Scientist: The target is a hemerythrin-like domain-containing protein from Gordonia humi, possibly just one domain of it: MLRLLDGLDGPLPSGASAVEERRTRAVALLVAESRHQSVEEDAFWPIVRTALDCGGRLADRALADHVENRRLMRAVEDSEAGSAEFEEALCALSTALREHLVFELQEVWPQLWTAAPSQPLRDLLEHLER

The starting design is an 88-residue minibinder: MKKEKKQKLLAMMSLFLKRLSEMDKEDAAEIFVYFLDDGSMGLLLEEEFPDLYDELYDIAMNPDPEDSPEVIFEKVEKAFNEFRKENS

Where does it sit?

Colleague: On a mostly helical surface. The binder's first helix lies along the target's Ala43, Ile47, Trp109, Trp113 and Leu125. Its second runs past the target's Arg35 and Val39, and its third meets Glu104, Leu105 and Trp109. All these structures and outcomes are computed, so however plausible, they remain unmeasured predictions.

Scientist: The first candidate is Lys5→Arg. The binder's lysine rests on the target's Trp113. What happens?

Colleague: Predicted binding is essentially unchanged. Arginine rests on the same ring, and either long, positive side chain presumably suits it. The starting design remains the running best.

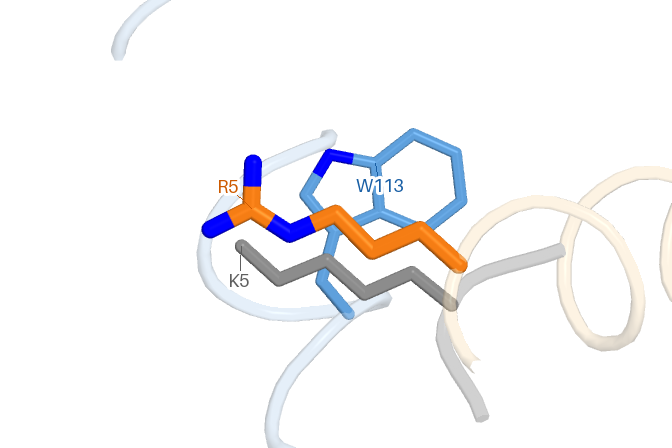
Lys5→Arg beside Trp113, with the old side chain gray, the new one orange and target residues blue. In every panel, a dashed line is a polar contact in that particular model; the description keeps to bonds found in a majority of the models.

Scientist: And Lys5→Arg/Ala11→Lys/Met23→Lys? Ala11 touches the target's Leu125, while Met23, in a loop, has no lasting contact.

Colleague: It is level by the score. Lys11 still meets Leu125 and Lys23 reaches the target's Asp42, to no evident benefit.

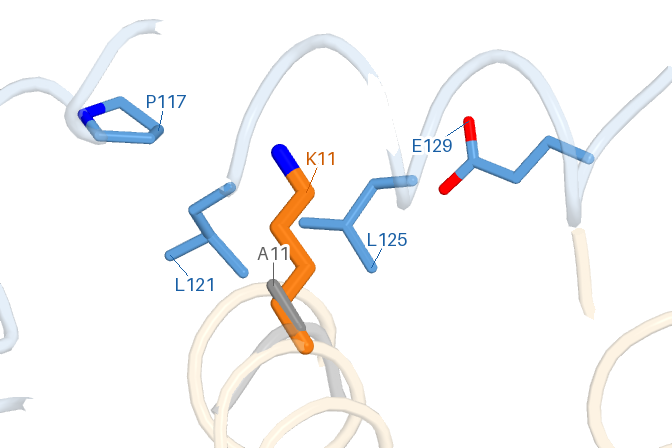
Ala11→Lys with the target's Pro117, Leu121, Leu125 and Glu129.

Scientist: Take Ala11→Lys/Phe35→Met/Asp38→Phe. Phe35 has no regular partner, and Asp38 hydrogen-bonds to the backbone of the target's Met1.

Colleague: That is computed to be unfavorable. Phe38 gives up the hydrogen bond and contacts the target's Met1, Leu4 and Leu29, while Met35 finds nothing. The lost bond may matter, but the substitutions can't be judged separately here.

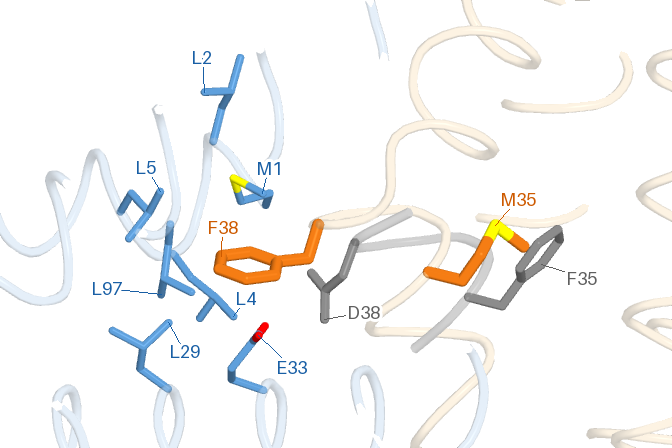
Asp38→Phe and Phe35→Met with the target's Met1, Leu4, Leu29 and Glu33.

Scientist: What about Ser40→Ala/Met41→Arg/Leu44→Gly? Ser40 hydrogen-bonds to the target's Glu104 and Trp109, Met41 lies on its Phe44 and Trp109, and Leu44 covers its Leu105, Trp109 and Trp113.

Colleague: Predicted binding is far weaker, and the binder cannot be placed reliably. Removing a hydroxyl, putting charge among aromatic rings and replacing a helical leucine with glycine could each contribute.

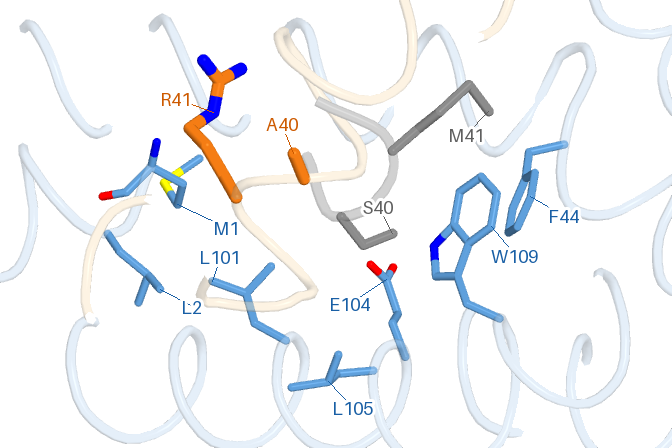
Ser40→Ala and Met41→Arg with the target's Phe44, Glu104, Leu105 and Trp109.

Scientist: Next is Ile31→Ser/Asp38→Phe/Leu43→Glu. Ile31 touches the target's Val39, Asp38 its Met1, and Leu43 its Leu2 and Leu101.

Colleague: This candidate is superior by the score and becomes the running best. Phe38 spreads across the target's Met1, Leu4, Leu29, Ala32, Glu33 and His36, with a backbone hydrogen bond to His36. Ser31 keeps Val39, Glu43 keeps Leu101, and the binder's Phe35 now reaches the target's Phe44. Burying the new ring plausibly helps, but it also appeared in an inferior candidate, so its companions seem to matter.

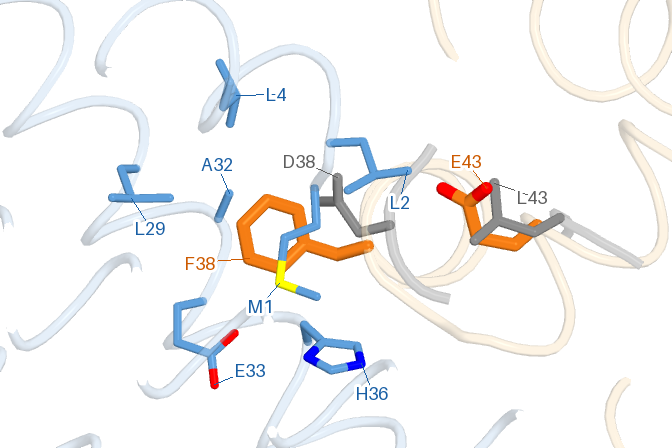
Asp38→Phe and Leu43→Glu with the target's Met1, Leu2, Leu4, Leu29 and His36.

Scientist: From there, Lys5→Leu/Lys8→Tyr/Arg19→Tyr? Both lysines touch the target's Trp113. Lys8 also bonds to the backbone of Trp113 and Ala115, and Arg19 to that of the target's Asp42.

Colleague: It is computed to be very unfavorable. Leu5 stays on Trp113, Tyr8 shifts to the target's Leu112 and Leu121, and Tyr19 bonds to Asp42. The binder's Leu9, Met12 and Leu15 each lose a contact, so perhaps the bulky rings unseat the first helix.

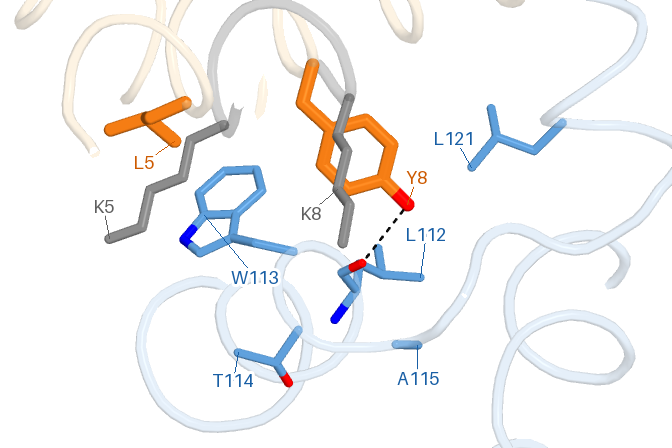
Lys8→Tyr and Lys5→Leu with the target's Leu112, Trp113, Ala115 and Leu121.

Scientist: How does Gly39→Phe fare? That loop glycine only grazes the target's His36, Glu40 and Leu101.

Colleague: Predicted binding is weaker. The ring reaches the target's Glu40 and Phe44, but the binder's Phe35 loses both, along with Val39. It appears to displace existing packing, and the loop may also need glycine's flexibility.

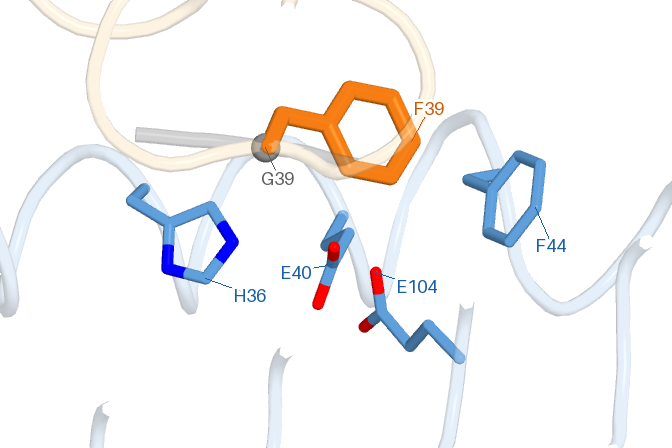
Gly39→Phe with the target's His36, Glu40, Phe44 and Glu104.

Scientist: Consider Lys5→Arg/Leu9→Tyr/Phe38→Leu. Lys5 meets the target's Trp113, Leu9 its Trp109 and Trp113, and Phe38 the patch around Leu29 and His36.

Colleague: The effect is computed to be about neutral. Arg5 and Tyr9 keep those partners, while Leu38 retains only the target's Ala32, Glu33 and His36. A smaller hydrophobic residue seems adequate there, at least in this combination.

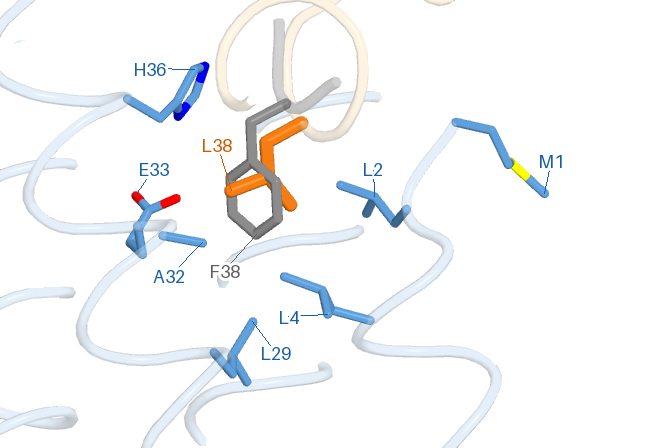
Phe38→Leu with the target's Leu4, Leu29, Ala32, Glu33 and His36.

Scientist: And Met12→Gln/Leu15→Ala/Glu43→Arg? Met12 lies against the target's Ile47, Trp109 and Leu112, Leu15 against its Ile47, Leu121 and Leu124, and Glu43 against its Leu101.

Colleague: That is far inferior by the score, and the binder shifts. Gln12 sits by the target's Phe44 and Trp109, Ala15 loses its hold, and Arg43 hardly reaches Leu101. A more polar, smaller helix face probably fits this oily surface poorly, though the charge reversal may contribute.

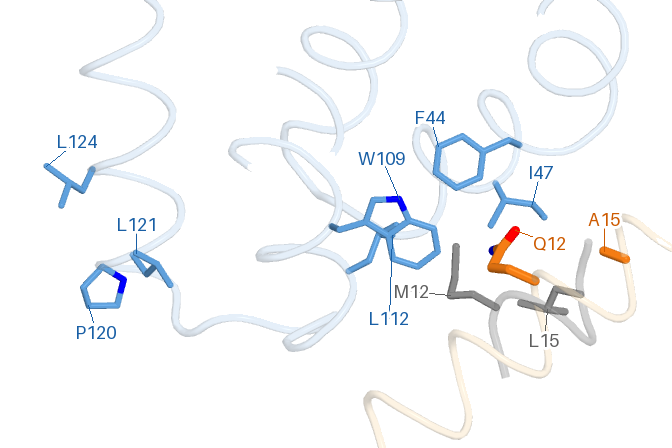
Met12→Gln and Leu15→Ala with the target's Ile47, Trp109, Leu112 and Leu121.

Scientist: What of Arg19→Lys/Leu44→Glu/Arg84→Tyr? Besides its backbone bond, Arg19 touches the target's Ala43, Pro46 and Ile47. Leu44 covers Leu105 and both tryptophans, and Arg84 meets the target's Leu128.

Colleague: Predicted binding weakens. Lys19 keeps only Ala43. Glu44 and Tyr84 retain their neighbors, but a carboxylate against hydrophobic residues is likely to be costly, as is the lost hydrogen bond.

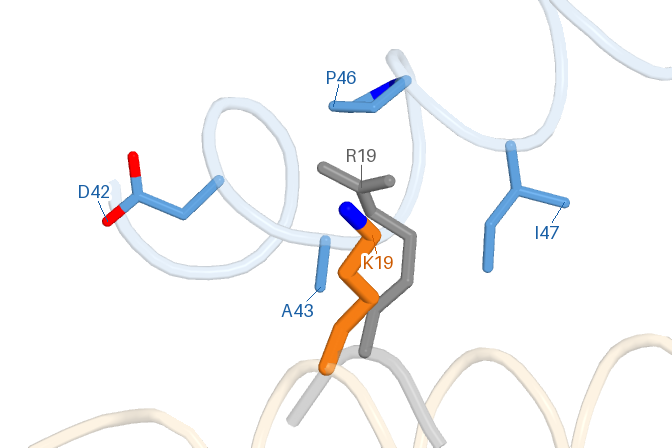
Arg19→Lys with the target's Asp42, Ala43, Pro46 and Ile47.

Scientist: Suppose Lys5→Arg comes alone on this running best, again beside the target's Trp113?

Colleague: The two are comparable by the score. Arginine keeps that contact, and the binder's Ser40 adds a backbone hydrogen bond to the target's Glu104 without apparent effect.

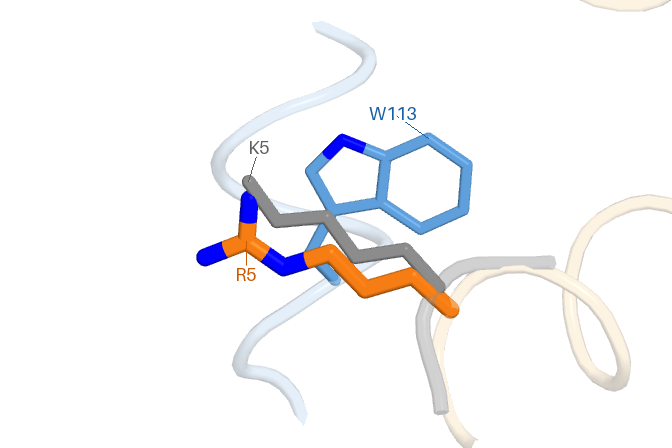
Lys5→Arg next to the target's Trp113.

Scientist: Then Asp27→Ala/Phe35→Ile/Gly39→Leu? Asp27 brushes the target's Arg35, Phe35 contacts its Val39, Glu40 and Phe44, and Gly39 skims its His36, Glu40 and Leu101.

Colleague: The set is computed to be unfavorable. Ala27 has no stable partner, Ile35 keeps only Val39, and Leu39 meets Glu40. As with phenylalanine, a side chain at binder position 39 may crowd the site, though this candidate doesn't isolate that.

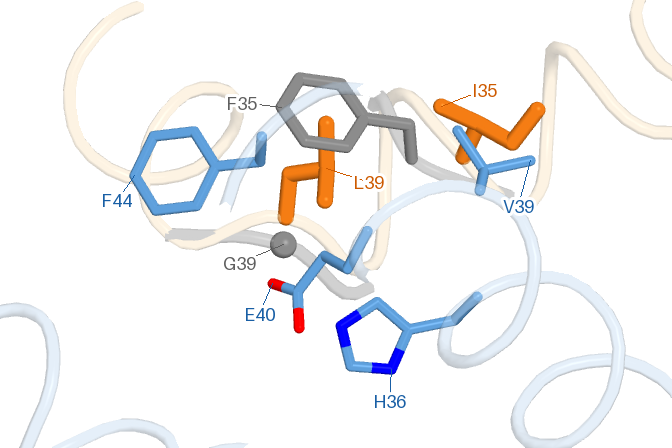
Phe35→Ile and Gly39→Leu with the target's His36, Val39, Glu40 and Phe44.

Scientist: How about Lys5→Phe/Lys8→Asn/Leu15→Met? The lysines sit at the target's Trp113, and Leu15 among its Ile47, Leu121 and Leu124.

Colleague: Predicted binding is much weaker. Phe5 stays on Trp113, Asn8 bonds to the backbone of the target's Leu112 instead, and Met15 trades Leu121 for Leu128. The binder's Leu9 leaves Trp113. These modest rearrangements don't explain so large a drop.

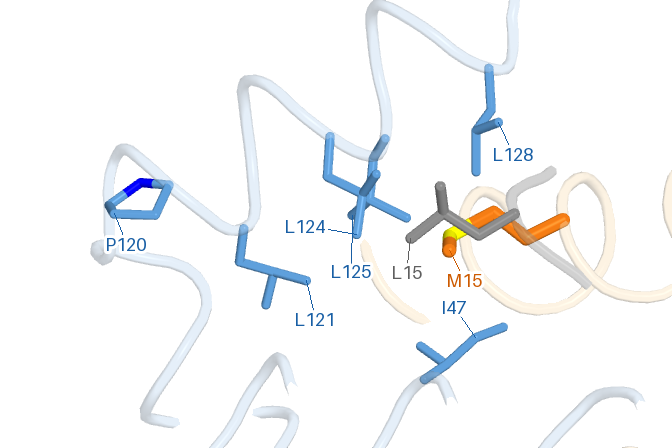
Leu15→Met with the target's Ile47, Leu121, Leu124 and Leu128.

Scientist: What does Phe38→Glu do by itself? The ring spans the target's Met1, Leu4, Leu29, Ala32, Glu33 and His36.

Colleague: It is far inferior by the score. The binder docks differently, and Glu38 has no lasting contact. Charge probably suits this largely nonpolar patch poorly, especially near Glu33. The starting aspartate was accommodated, but it is shorter and bonded to Met1 in a different sequence context.

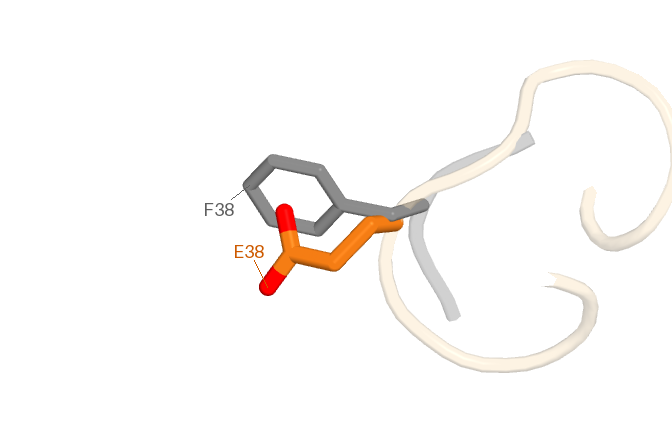
Phe38→Glu, with the old binder laid onto the new pose and no target residue near enough to draw.

Scientist: And Gln7→Ile/Leu9→Phe/Arg84→His? Gln7 grazes the target's Leu125, Leu9 touches both tryptophans, and Arg84 lies on its Leu128.

Colleague: This is computed to be unfavorable, again with a different docking. Ile7 meets the target's Arg122, Phe9 keeps only Trp113, and His84 just brushes its Glu129. Tyrosine was tolerated at binder position 9, so ring size alone is an unlikely cause.

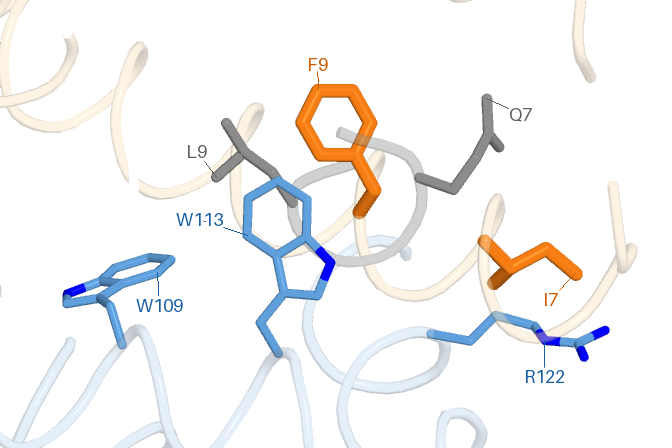
Leu9→Phe and Gln7→Ile with the target's Trp109, Trp113 and Arg122.

Scientist: Take Leu9→Arg/Phe16→Leu/Arg19→Gln. Leu9 sits on the tryptophans, Phe16 on the target's Val39, Ala43 and Phe44, and Arg19 bonds to the backbone of its Asp42.

Colleague: Predicted binding is far weaker. Arg9 loses Trp109, Leu16 loses Val39, and Gln19 loses the bond. The binder's Lys5 and Ala11 also let go, suggesting that the whole first helix loosens.

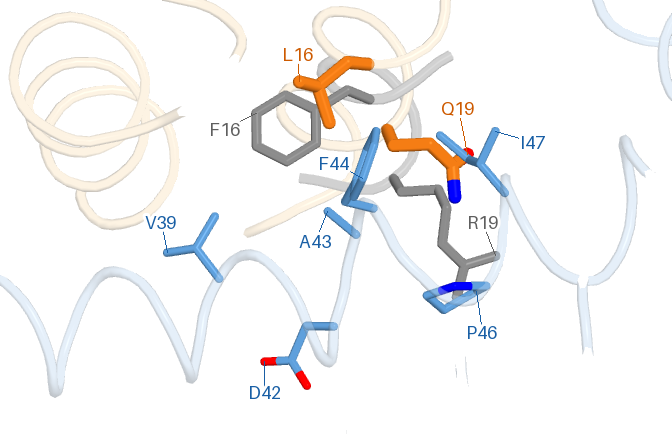
Phe16→Leu and Arg19→Gln with the target's Val39, Asp42, Ala43 and Phe44.

Scientist: What about Lys5→Arg/Phe16→Tyr/Phe35→Met? Lys5 touches the target's Trp113, and both phenylalanines contact its Val39 and Phe44.

Colleague: It is far superior by the score, and all three substitutions enter the running best. Tyr16 hydrogen-bonds to the target's His36 and lies against Val39. Met35 merely grazes His36, and the binder's Met12 gains Phe44. Since Lys5→Arg alone is neutral, the other two probably account for it. Perhaps removing one ring makes room for the tyrosine, but neither is isolated.

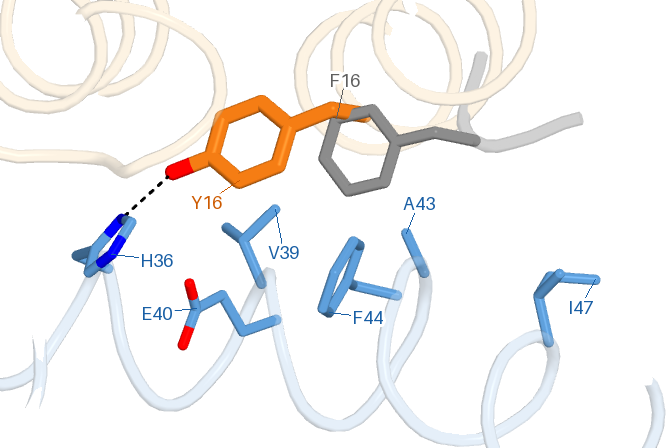
Phe16→Tyr with the target's His36, Val39, Ala43 and Phe44.

Scientist: Now Lys8→Val. The lysine touches the target's Trp113 and bonds to the backbone of Leu112, Trp113 and Ala115.

Colleague: Predicted binding is stronger, making this the running best. Valine gives up those bonds and nestles against the target's Ala116, Leu121 and Leu125, while the binder's Glu4 gains Ala116 and Pro117. Compact nonpolar packing seems to outweigh the bonds, which fits the poor showing of candidates with bulky tyrosine or polar asparagine here.

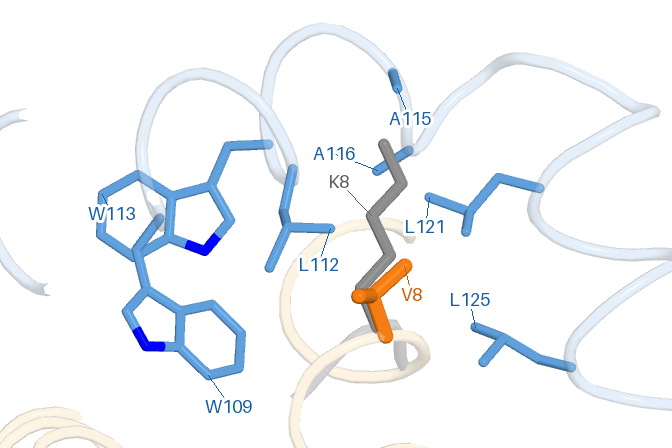
Lys8→Val with the target's Trp113, Ala116, Leu121 and Leu125.

Scientist: And Ala11→Glu, where alanine touches the target's Leu125?

Colleague: That is computed to be unfavorable. Glu11 keeps Leu125 but comes close to the target's Glu129. Repulsion probably outweighs a new hydrogen bond from the binder's Ser14 to Glu129. Lysine, tolerated here in one earlier combination, would avoid that repulsion.

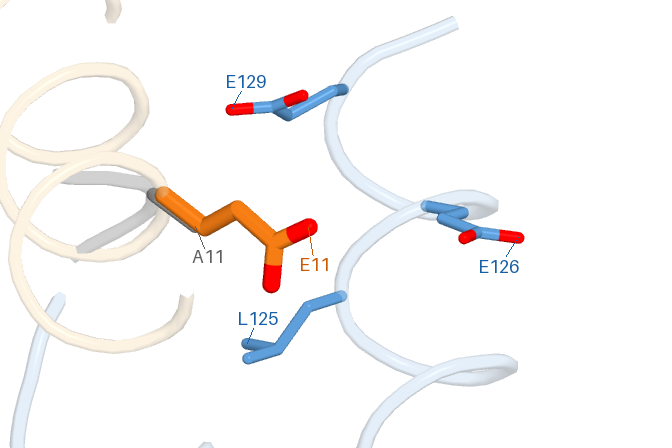
Ala11→Glu with the target's Leu125, Glu126 and Glu129.

Scientist: Which design is best overall?

Colleague: The one carrying Lys5→Arg/Lys8→Val/Phe16→Tyr/Ile31→Ser/Phe35→Met/Asp38→Phe/Leu43→Glu. Its predicted binding is far stronger than the start's, and its interface is modelled with confidence: MKKERKQVLLAMMSLYLKRLSEMDKEDAAESFVYMLDFGSMGELLEEEFPDLYDELYDIAMNPDPEDSPEVIFEKVEKAFNEFRKENS

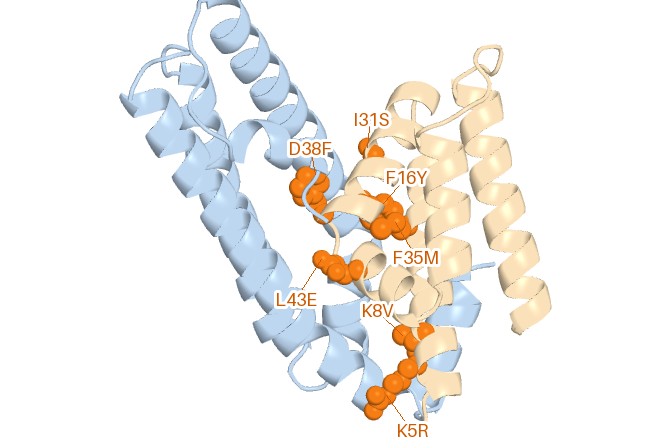
The final complex, with the target pale blue, the binder pale orange and side chains that differ from the start as orange spheres.

Scientist: So what does this target want from a binder?

Colleague: The predictions favor a hydrophobic face on the first helix: compact Val8 against the target's Ala116, Leu121 and Leu125, with Leu9 and Met12 at its Trp109 and Leu15 at its Leu128. Binder position 5 takes lysine or arginine beside the target's Trp113. Tyr16, in company with Met35, offers a hydrogen bond to the target's His36.

They also favor a hydrophobic residue at binder position 38, where phenylalanine ends up on the target's Leu2 through Leu5. On the third helix, Ser40 bonds to the target's Glu104 and Trp109, flanked by nonpolar Met41 and Leu44. Around the edge, the binder's Arg19 pairs with the target's Asp42, Asp27 and Glu30 with its Arg35, and Arg84 with its Glu129, though none of those pairs is examined alone.

The clearest things to avoid are glutamate at binder positions 11 and 38 and bulk in place of Gly39. Less certainly, because those substitutions come in groups, the predictions disfavor replacing Arg19 or making binder positions 12, 15, 41 and 44 smaller or more polar.